The target was the cupin type-2 domain-containing protein from Carbonactinospora thermoautotrophica.

Target sequence: MRDDPIVNLTDLVTAAPAERAVLWRLTGSPQLLANLVRLPAGDTVGEHRESSLDVLLLVVDGGGTATVDGHRHELTAGTLLLLPRGASRALHAGPTGLAYLTVHGHRAGGLQVGRPPADTPADPPRPPDR

Starting minibinder sequence: DKLGRALFTFKYNEKTGKWKLEDIEIISGEKFPYGLSPDDATVEEFTKDYVIIKDKKGKKYKFRVLPIEKDSKNNAYYVESEAYDKKYLQ

The two are predicted to dock like this:
Amino acid sequence: MRDDPIVNLTDLVTAAPAERAVLWRLTGSPQLLANLVRLPAGDTVGEHRESSLDVLLLVVDGGGTATVDGHRHELTAGTLLLLPRGASRALHAGPTGLAYLTVHGHRAGGLQVGRPPADTPADPPRPPDR
Amino acid sequence: DKLGRALFTFKYNEKTGKWKLEDIEIISGEKFPYGLSPDDATVEEFTKDYVIIKDKKGKKYKFRVLPIEKDSKNNAYYVESEAYDKKYLQ
Repeated sequence: MRDDPIVNLTDLVTAAPAERAVLWRLTGSPQLLANLVRLPAGDTVGEHRESSLDVLLLVVDGGGTATVDGHRHELTAGTLLLLPRGASRALHAGPTGLAYLTVHGHRAGGLQVGRPPADTPADPPRPPDR
Repeated sequence: DKLGRALFTFKYNEKTGKWKLEDIEIISGEKFPYGLSPDDATVEEFTKDYVIIKDKKGKKYKFRVLPIEKDSKNNAYYVESEAYDKKYLQ
């Protein structure tokens, strides 16, 4: 069964316990991954790259800055930013924190081609047999 | 010390019997190893308690596994984790 077909991202941010960093996650889409994430005030995601995938970033609440290939961008609620594959990016949350949605595709071969057998365990993964 | 945290996405490959790291969404960064990339990292070991991910240079990073969510439609597992337990960083 899929999640609710409609979510309000602002409501999710408002309702989430203060300590929760991953506020919501898209499940069940064979083409898209999406995550709603909150950084506490002053926190950072340091400089890194994504070589394979373009990423959309939508600021839902709070603010801060994004540095993309050395260029600084002010982030406020409603800011939509394209992070092209190969670009370096870093994020800095402002004094009220930063909540944002990221959206991107699955990696190469990310469309589901096959599935595990129906008896795949519901429990966490286990080490390989030894 | 404030541990780095990320949401990992793993997929299981039935033909090889191996896990593939599909995505890293960094959610807390103080101790996160920012050179780690899904494009060239490999899953060395994946248990209900921890995952060991090896970068392209062979360096291993151990992450504590927090709650796991399964997405059966995409044959994927979403794992929120903490980077670096000093006990296991060698």

Every structure, and every gain, loss or lack of change in binding, was computed rather than measured.

## Variant 1

For I26D + G29Y + N75I, the model expected binding to fall sharply, and it could not place the binder reliably. In the starting baseline, binder Ile26 had rested against target Val45 and His48, Gly29 had grazed target Thr44, and Asn75 had touched target Pro116. A charge beside valine or a bulky ring replacing glycine could each have been disruptive. The substitutions were dropped.

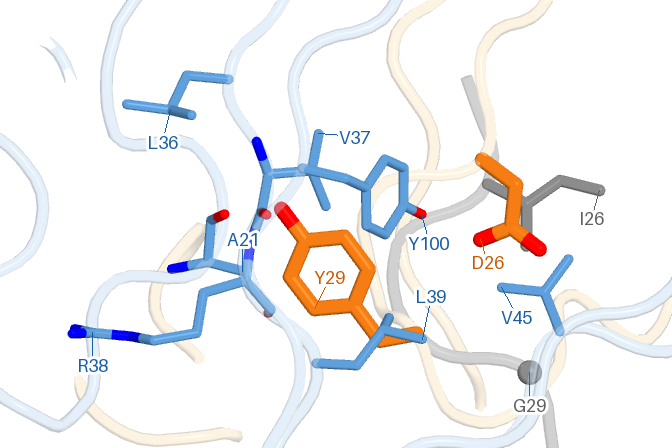
G29Y and I26D overlaid on the earlier pose near target Ala21, Val37, Leu39 and Val45, with old side chains gray, new ones orange and target residues blue. These views use one predicted model apiece and draw its polar contacts as dashes; the text counts only contacts that most of the models share.

## Variant 2

Predicted engagement of the target by the Y12H + I27L + P67E variant intensified greatly. Binder Leu27 kept isoleucine's contacts with target Ala21 and Val22 and also reached Val37, suggesting that its different branching suited this hydrophobic patch. Binder positions 12 and 67 made no lasting contact before or after. The binder also repositioned, gaining contacts with target Arg107, Gln112 and Pro116, so leucine could not take sole credit. All three substitutions entered the baseline.

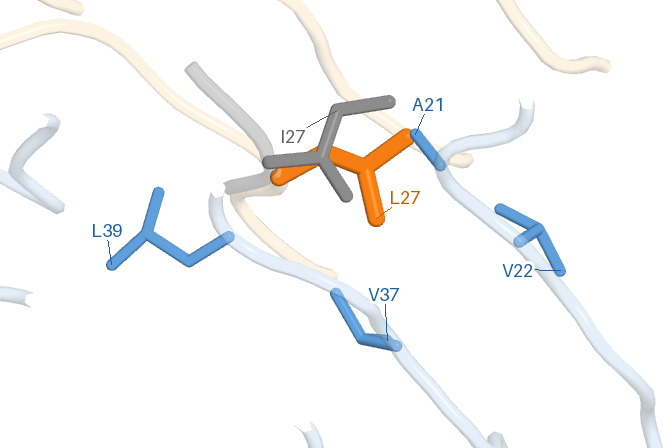
I27L beside target Ala21, Val22, Val37 and Leu39.

## Variant 3

The K18R + E22L + F32M variant showed reduced predicted binding and was set aside. Binder Glu22 had lain against target His106 and Arg107 and hydrogen-bonded to both. Leucine kept only a bond from its own backbone to Arg107, a plausible cost of removing the polar side chain. Binder position 18 moved from target Gln112 and Val113 to Pro116 and Thr120, while position 32 remained out of steady contact.

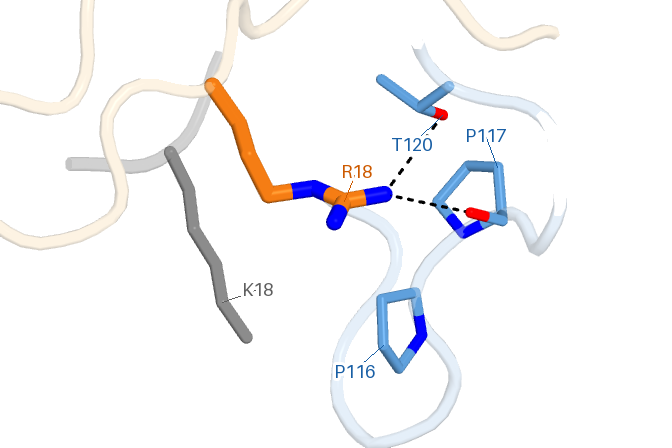
K18R near target Pro116, Pro117 and Thr120, with the old binder overlaid on the new pose.

## Variant 4

For K18Y + L27A + E44R, the model expected binding to drop steeply. Alanine at binder position 27 only skimmed the hydrophobic patch that leucine had filled, probably being too short. Binder Tyr18 lay along target Val113, Gly114 and Arg115 in the C-terminal tail, and Arg44, like the glutamate before it, merely brushed that tail. The baseline stood.

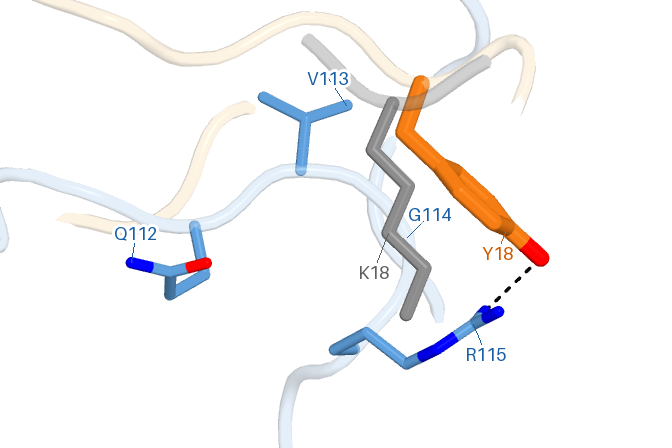
K18Y beside target Gln112, Val113, Gly114 and Arg115.

## Variant 5

Modelled engagement by the H12Y + E30P + P38K variant waned substantially. Binder loop residue Pro38 had sat against target Arg107; lysine gave this up for a backbone hydrogen bond with target Arg49. Binder Tyr12 and Pro30 made only glancing contacts. Moving a rigid proline may have reshaped the loop, and binder Glu25 also lost its packing against target Thr102. Nothing was carried forward.

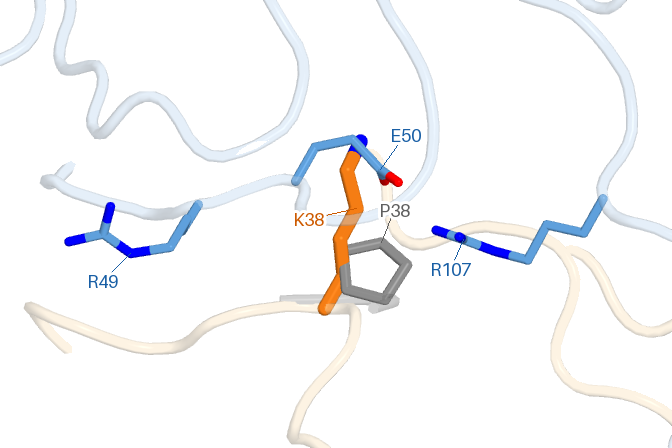
P38K near target Arg49, Glu50 and Arg107, with the old binder overlaid on the new pose.

## Variant 6

The K11Y + Y78S variant showed essentially unchanged predicted binding, and the baseline was kept. Binder position 11 lost a faint contact with target His106, while Ser78 still met target Arg25 but lacked tyrosine's reach to Thr27. Contacts with target Gln112 and Pro116 also vanished as the pose moved, suggesting that these and the Tyr78 ring contributed little.

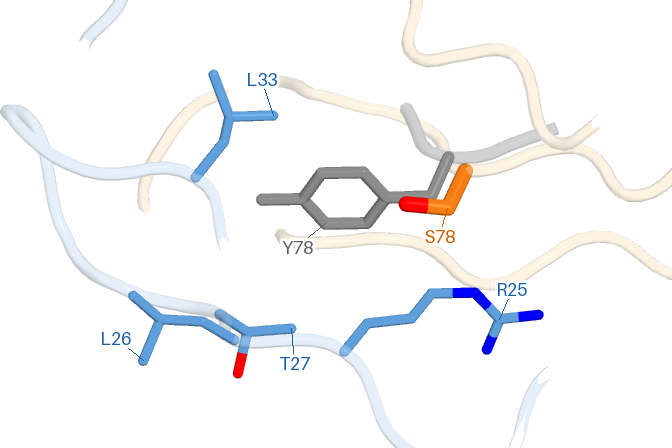
Y78S near target Arg25, Leu26, Thr27 and Leu33.

## Variant 7

For E30R + E44L + E69K, the model expected binding to fall heavily. Binder Glu69, on the fifth strand, had formed a salt bridge with target Arg25. Lysine lost it and placed a positive charge near target Arg20, the likeliest source of the decline, since binder positions 30 and 44 had made only marginal contacts. The variant was discarded.

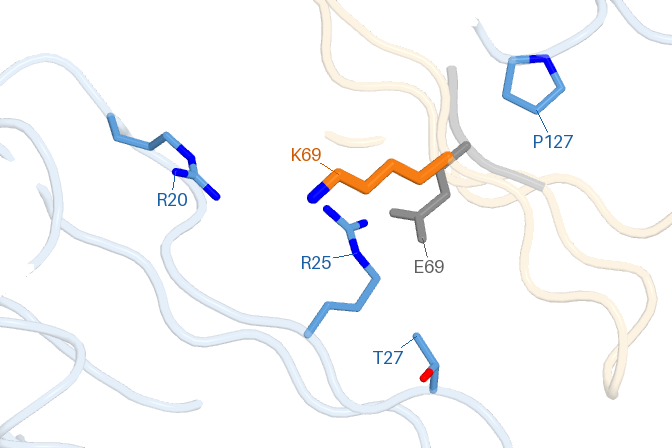
E69K near target Arg20, Arg25 and Thr27.

## Variant 8

Computed engagement by the W19Y + K73S + N74I variant strengthened. Binder Ile74 traded asparagine's hydrogen bond to the target Ser29 backbone for packing against Ser29 and Pro30, whose ring may favor a nonpolar partner. Binder Ser73 lost lysine's salt bridge to target Asp3, and Tyr19 gave up tryptophan's hold on target Val113, Arg115 and Pro116. Other tail contacts disappeared too, so the tail seemed dispensable. This variant became the baseline.

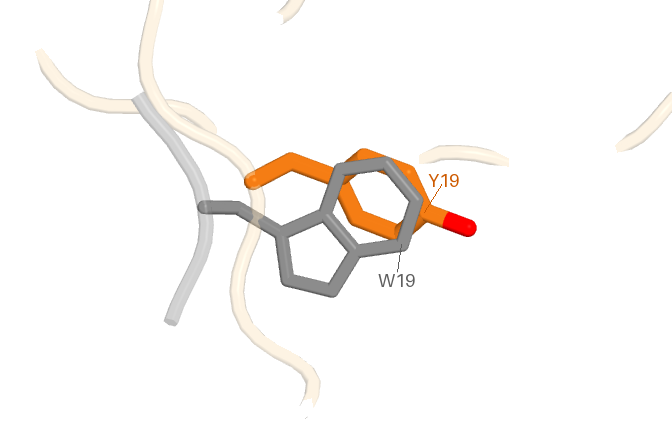
W19Y with the old binder overlaid on the new pose and no target residue close enough to draw.

## Variant 9

The L7A + E25K variant showed weaker predicted binding. Binder Glu25, on the second strand, had fitted against target Asn35, Val37 and Thr102, hydrogen-bonding to the two polar residues. Lysine bonded to Thr102 and His104 but lost the close fit. Binder Ala7 lacked leucine's packing against target Val22 and Arg25, and binder Tyr34 came away from target Val45 and Gly46. Either substitution could have been responsible, and neither was kept.

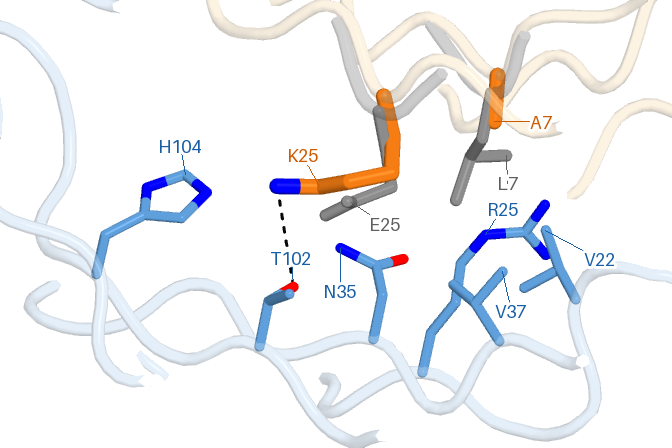
E25K and L7A near target Val22, Arg25, Asn35, Val37, Thr102 and His104, with the old binder overlaid on the new pose.

## Variant 10

For K2R + S73Y, the model expected binding to rise. Binder Arg2 preserved lysine's salt bridge with target Asp43 and added packing against it. Binder Tyr73 covered target Gly28 and Pro30, where serine had only grazed Gly28; a flat ring is a natural partner for exposed glycine and proline. The pose adjusted, and binder Lys11 hydrogen-bonded to target His106. Both substitutions joined the baseline, their separate contributions unresolved.

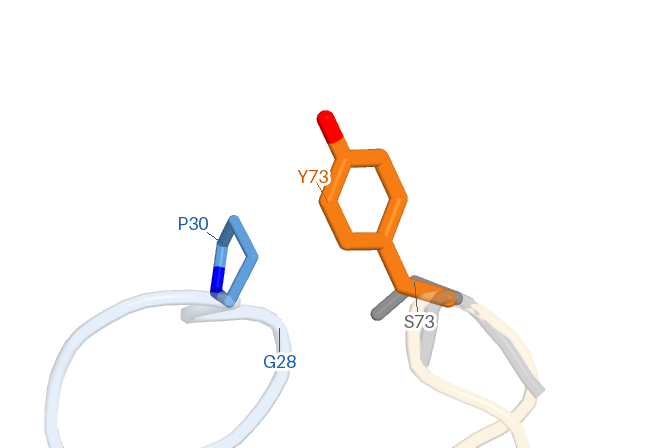
S73Y beside target Gly28 and Pro30, with the old binder overlaid on the new pose.

## Variant 11

Predicted engagement by the R2E + E25K + I74K variant waned drastically, leaving no trustworthy placement of the binder. Binder position 2 now carried the same charge as its former partner, target Asp43, and position 74 put a charge where isoleucine had met target Gly28 and Pro30. E25K had been compatible with a defined pose in variant 9, so the other substitutions probably added to the damage. The baseline was retained.

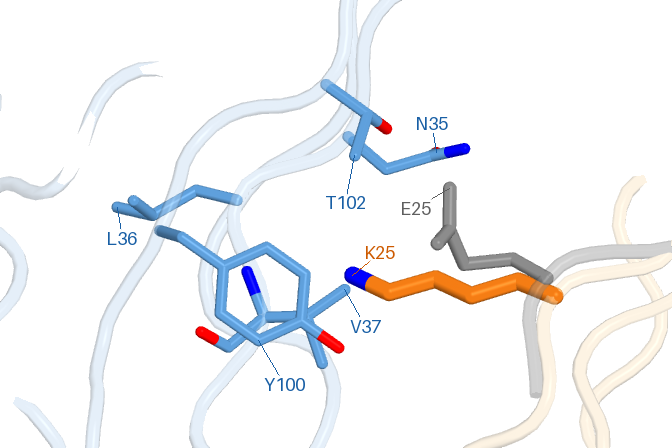
E25K overlaid on the earlier pose near target Asn35, Val37, Tyr100 and Thr102.

## Variant 12

The Y19A + E25D + D39E variant showed greatly reduced predicted binding and was dropped. Binder Asp25 kept glutamate's charge but lost its hydrogen bonds to target Asn35 and Thr102, suggesting that reach mattered as well. Binder Glu39 retained aspartate's links to target Ser52 and Arg107 and added one to Ser51, though it remained near the like-charged Glu50. Binder position 19 had no stable contact either way.

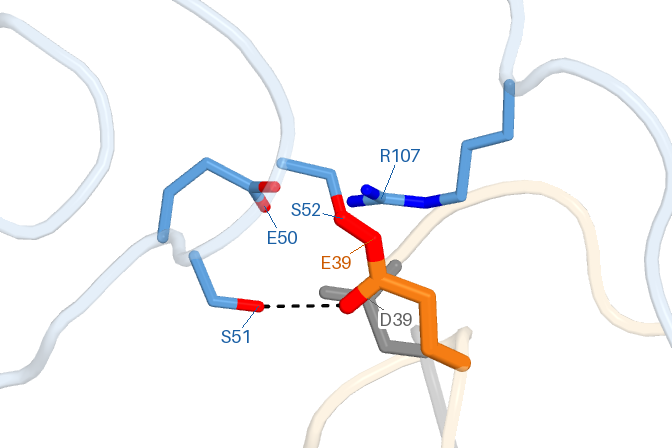
D39E near target Glu50, Ser51, Ser52 and Arg107, with the old binder overlaid on the new pose.

## Variant 13

For D23S + E67F, the model expected binding to decline. Binder Asp23 had nestled against target Leu33 and His104, with a hydrogen bond to His104 and a salt bridge to Arg107; serine kept only slight contact. Binder Glu67 paired with target Arg20 in this baseline, and phenylalanine found no replacement partner. Losing two acid–arginine pairs offered a reasonable explanation, and the baseline stood.

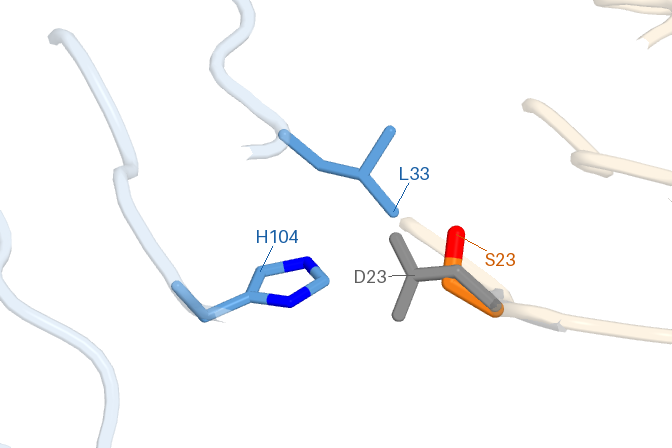
D23S beside target Leu33 and His104, with the old binder overlaid on the new pose.

## Variant 14

Modelled engagement by the K11R + E22F + L27Q variant weakened severely. Binder Arg11 and Phe22 both left target His106 for Gly110, and Phe22 held Arg107 only through its own backbone. Binder Gln27 still touched target Val22 and Val37 but lost Ala21, and its polar amide probably suited that patch poorly. Despite a new salt bridge from binder Glu80 to target Arg25, the variant was not adopted.

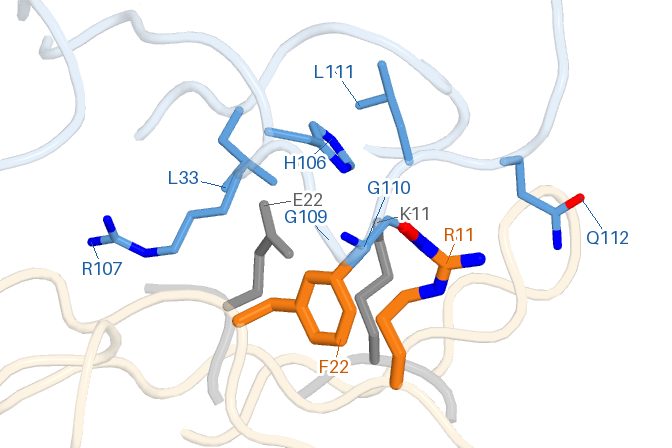
E22F and K11R near target Leu33, His106, Arg107 and Gly110.

## Variant 15

The E22N + E69D + D71Q variant showed lower predicted binding. Binder Asn22 hydrogen-bonded to target His106 and Arg107 but lacked glutamate's packing and charge. Binder Gln71 stayed against target Thr27 but lost aspartate's hydrogen bond to the Gly28 backbone. Binder Asp69 preserved the salt bridge to target Arg25, making it the least obvious cause. The baseline was unchanged.

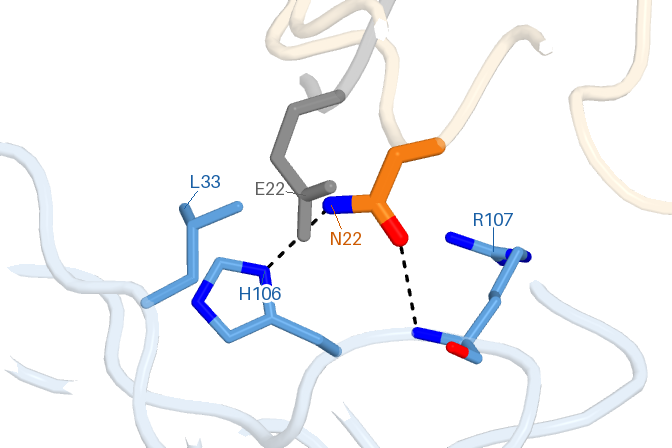
E22N near target Leu33, His106 and Arg107.

## Variant 16

For R2Y + E22Y, the model expected binding to fall markedly. Binder Tyr22 kept the hydrogen bonds to target Arg107 and spread across Leu33, His106 and Gly110, so its contacts alone did not explain the result. Binder Tyr2, however, lost the salt bridge to target Asp43, and binder Glu80 lost one to target Arg20. The added aromatic contact apparently could not offset the missing charges, and neither substitution was kept.

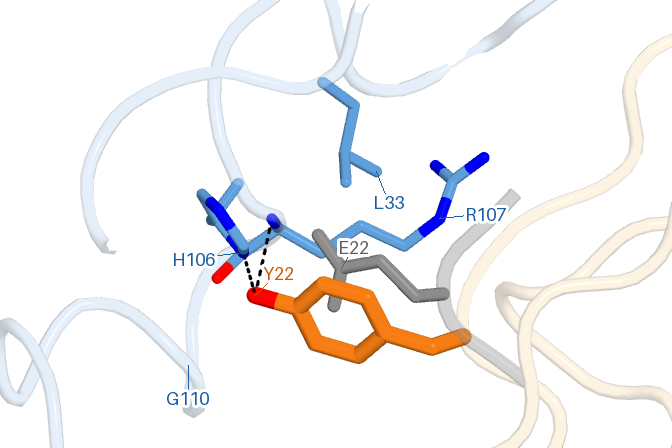
E22Y near target Leu33, His106, Arg107 and Gly110.

## The resulting design

Variant 10 was the best overall, with a confidently modelled interface and far stronger predicted binding than the start. It carried K2R + Y12H + W19Y + I27L + P67E + K73Y + N74I.

Final sequence: DRLGRALFTFKHNEKTGKYKLEDIEILSGEKFPYGLSPDDATVEEFTKDYVIIKDKKGKKYKFRVLEIEKDSYINAYYVESEAYDKKYLQ

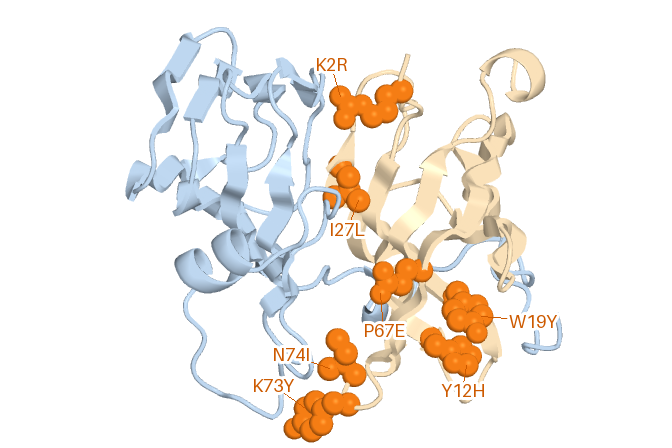
The whole final complex, with the target pale blue, the binder pale orange and side chains that differ from the start as orange spheres.

## What this target wants from a binder

The predictions favored an interface centered on the binder's second strand, although substitutions always came in groups and each position's role was inferred. The preferred set was Glu22 against target His106 and Arg107, Asp23 against His104 and Arg107, and Glu25 reaching Asn35 and Thr102. Next came aliphatic side chains: Ile26 against target Val45 and His48, and Leu27 against Ala21, Val22 and Val37, supported by binder Leu7 on target Val22.

Around this core, the predictions favored complementary charges, with binder Arg2 facing target Asp43 and acids at binder positions 39, 67 and 69 facing target Arg107, Arg20 and Arg25. They also favored binder Tyr73 and Ile74 over target Gly28 and Pro30, with binder Pro38 and Asp71 left in place.

The changes to avoid, by these predictions, were charge reversals at binder positions 2, 25 and 69, a shorter acid at 25, and a small or polar residue at 27. Every variant that replaced binder Glu22 also fared worse, and contacts with the target's C-terminal tail appeared not to be worth pursuing.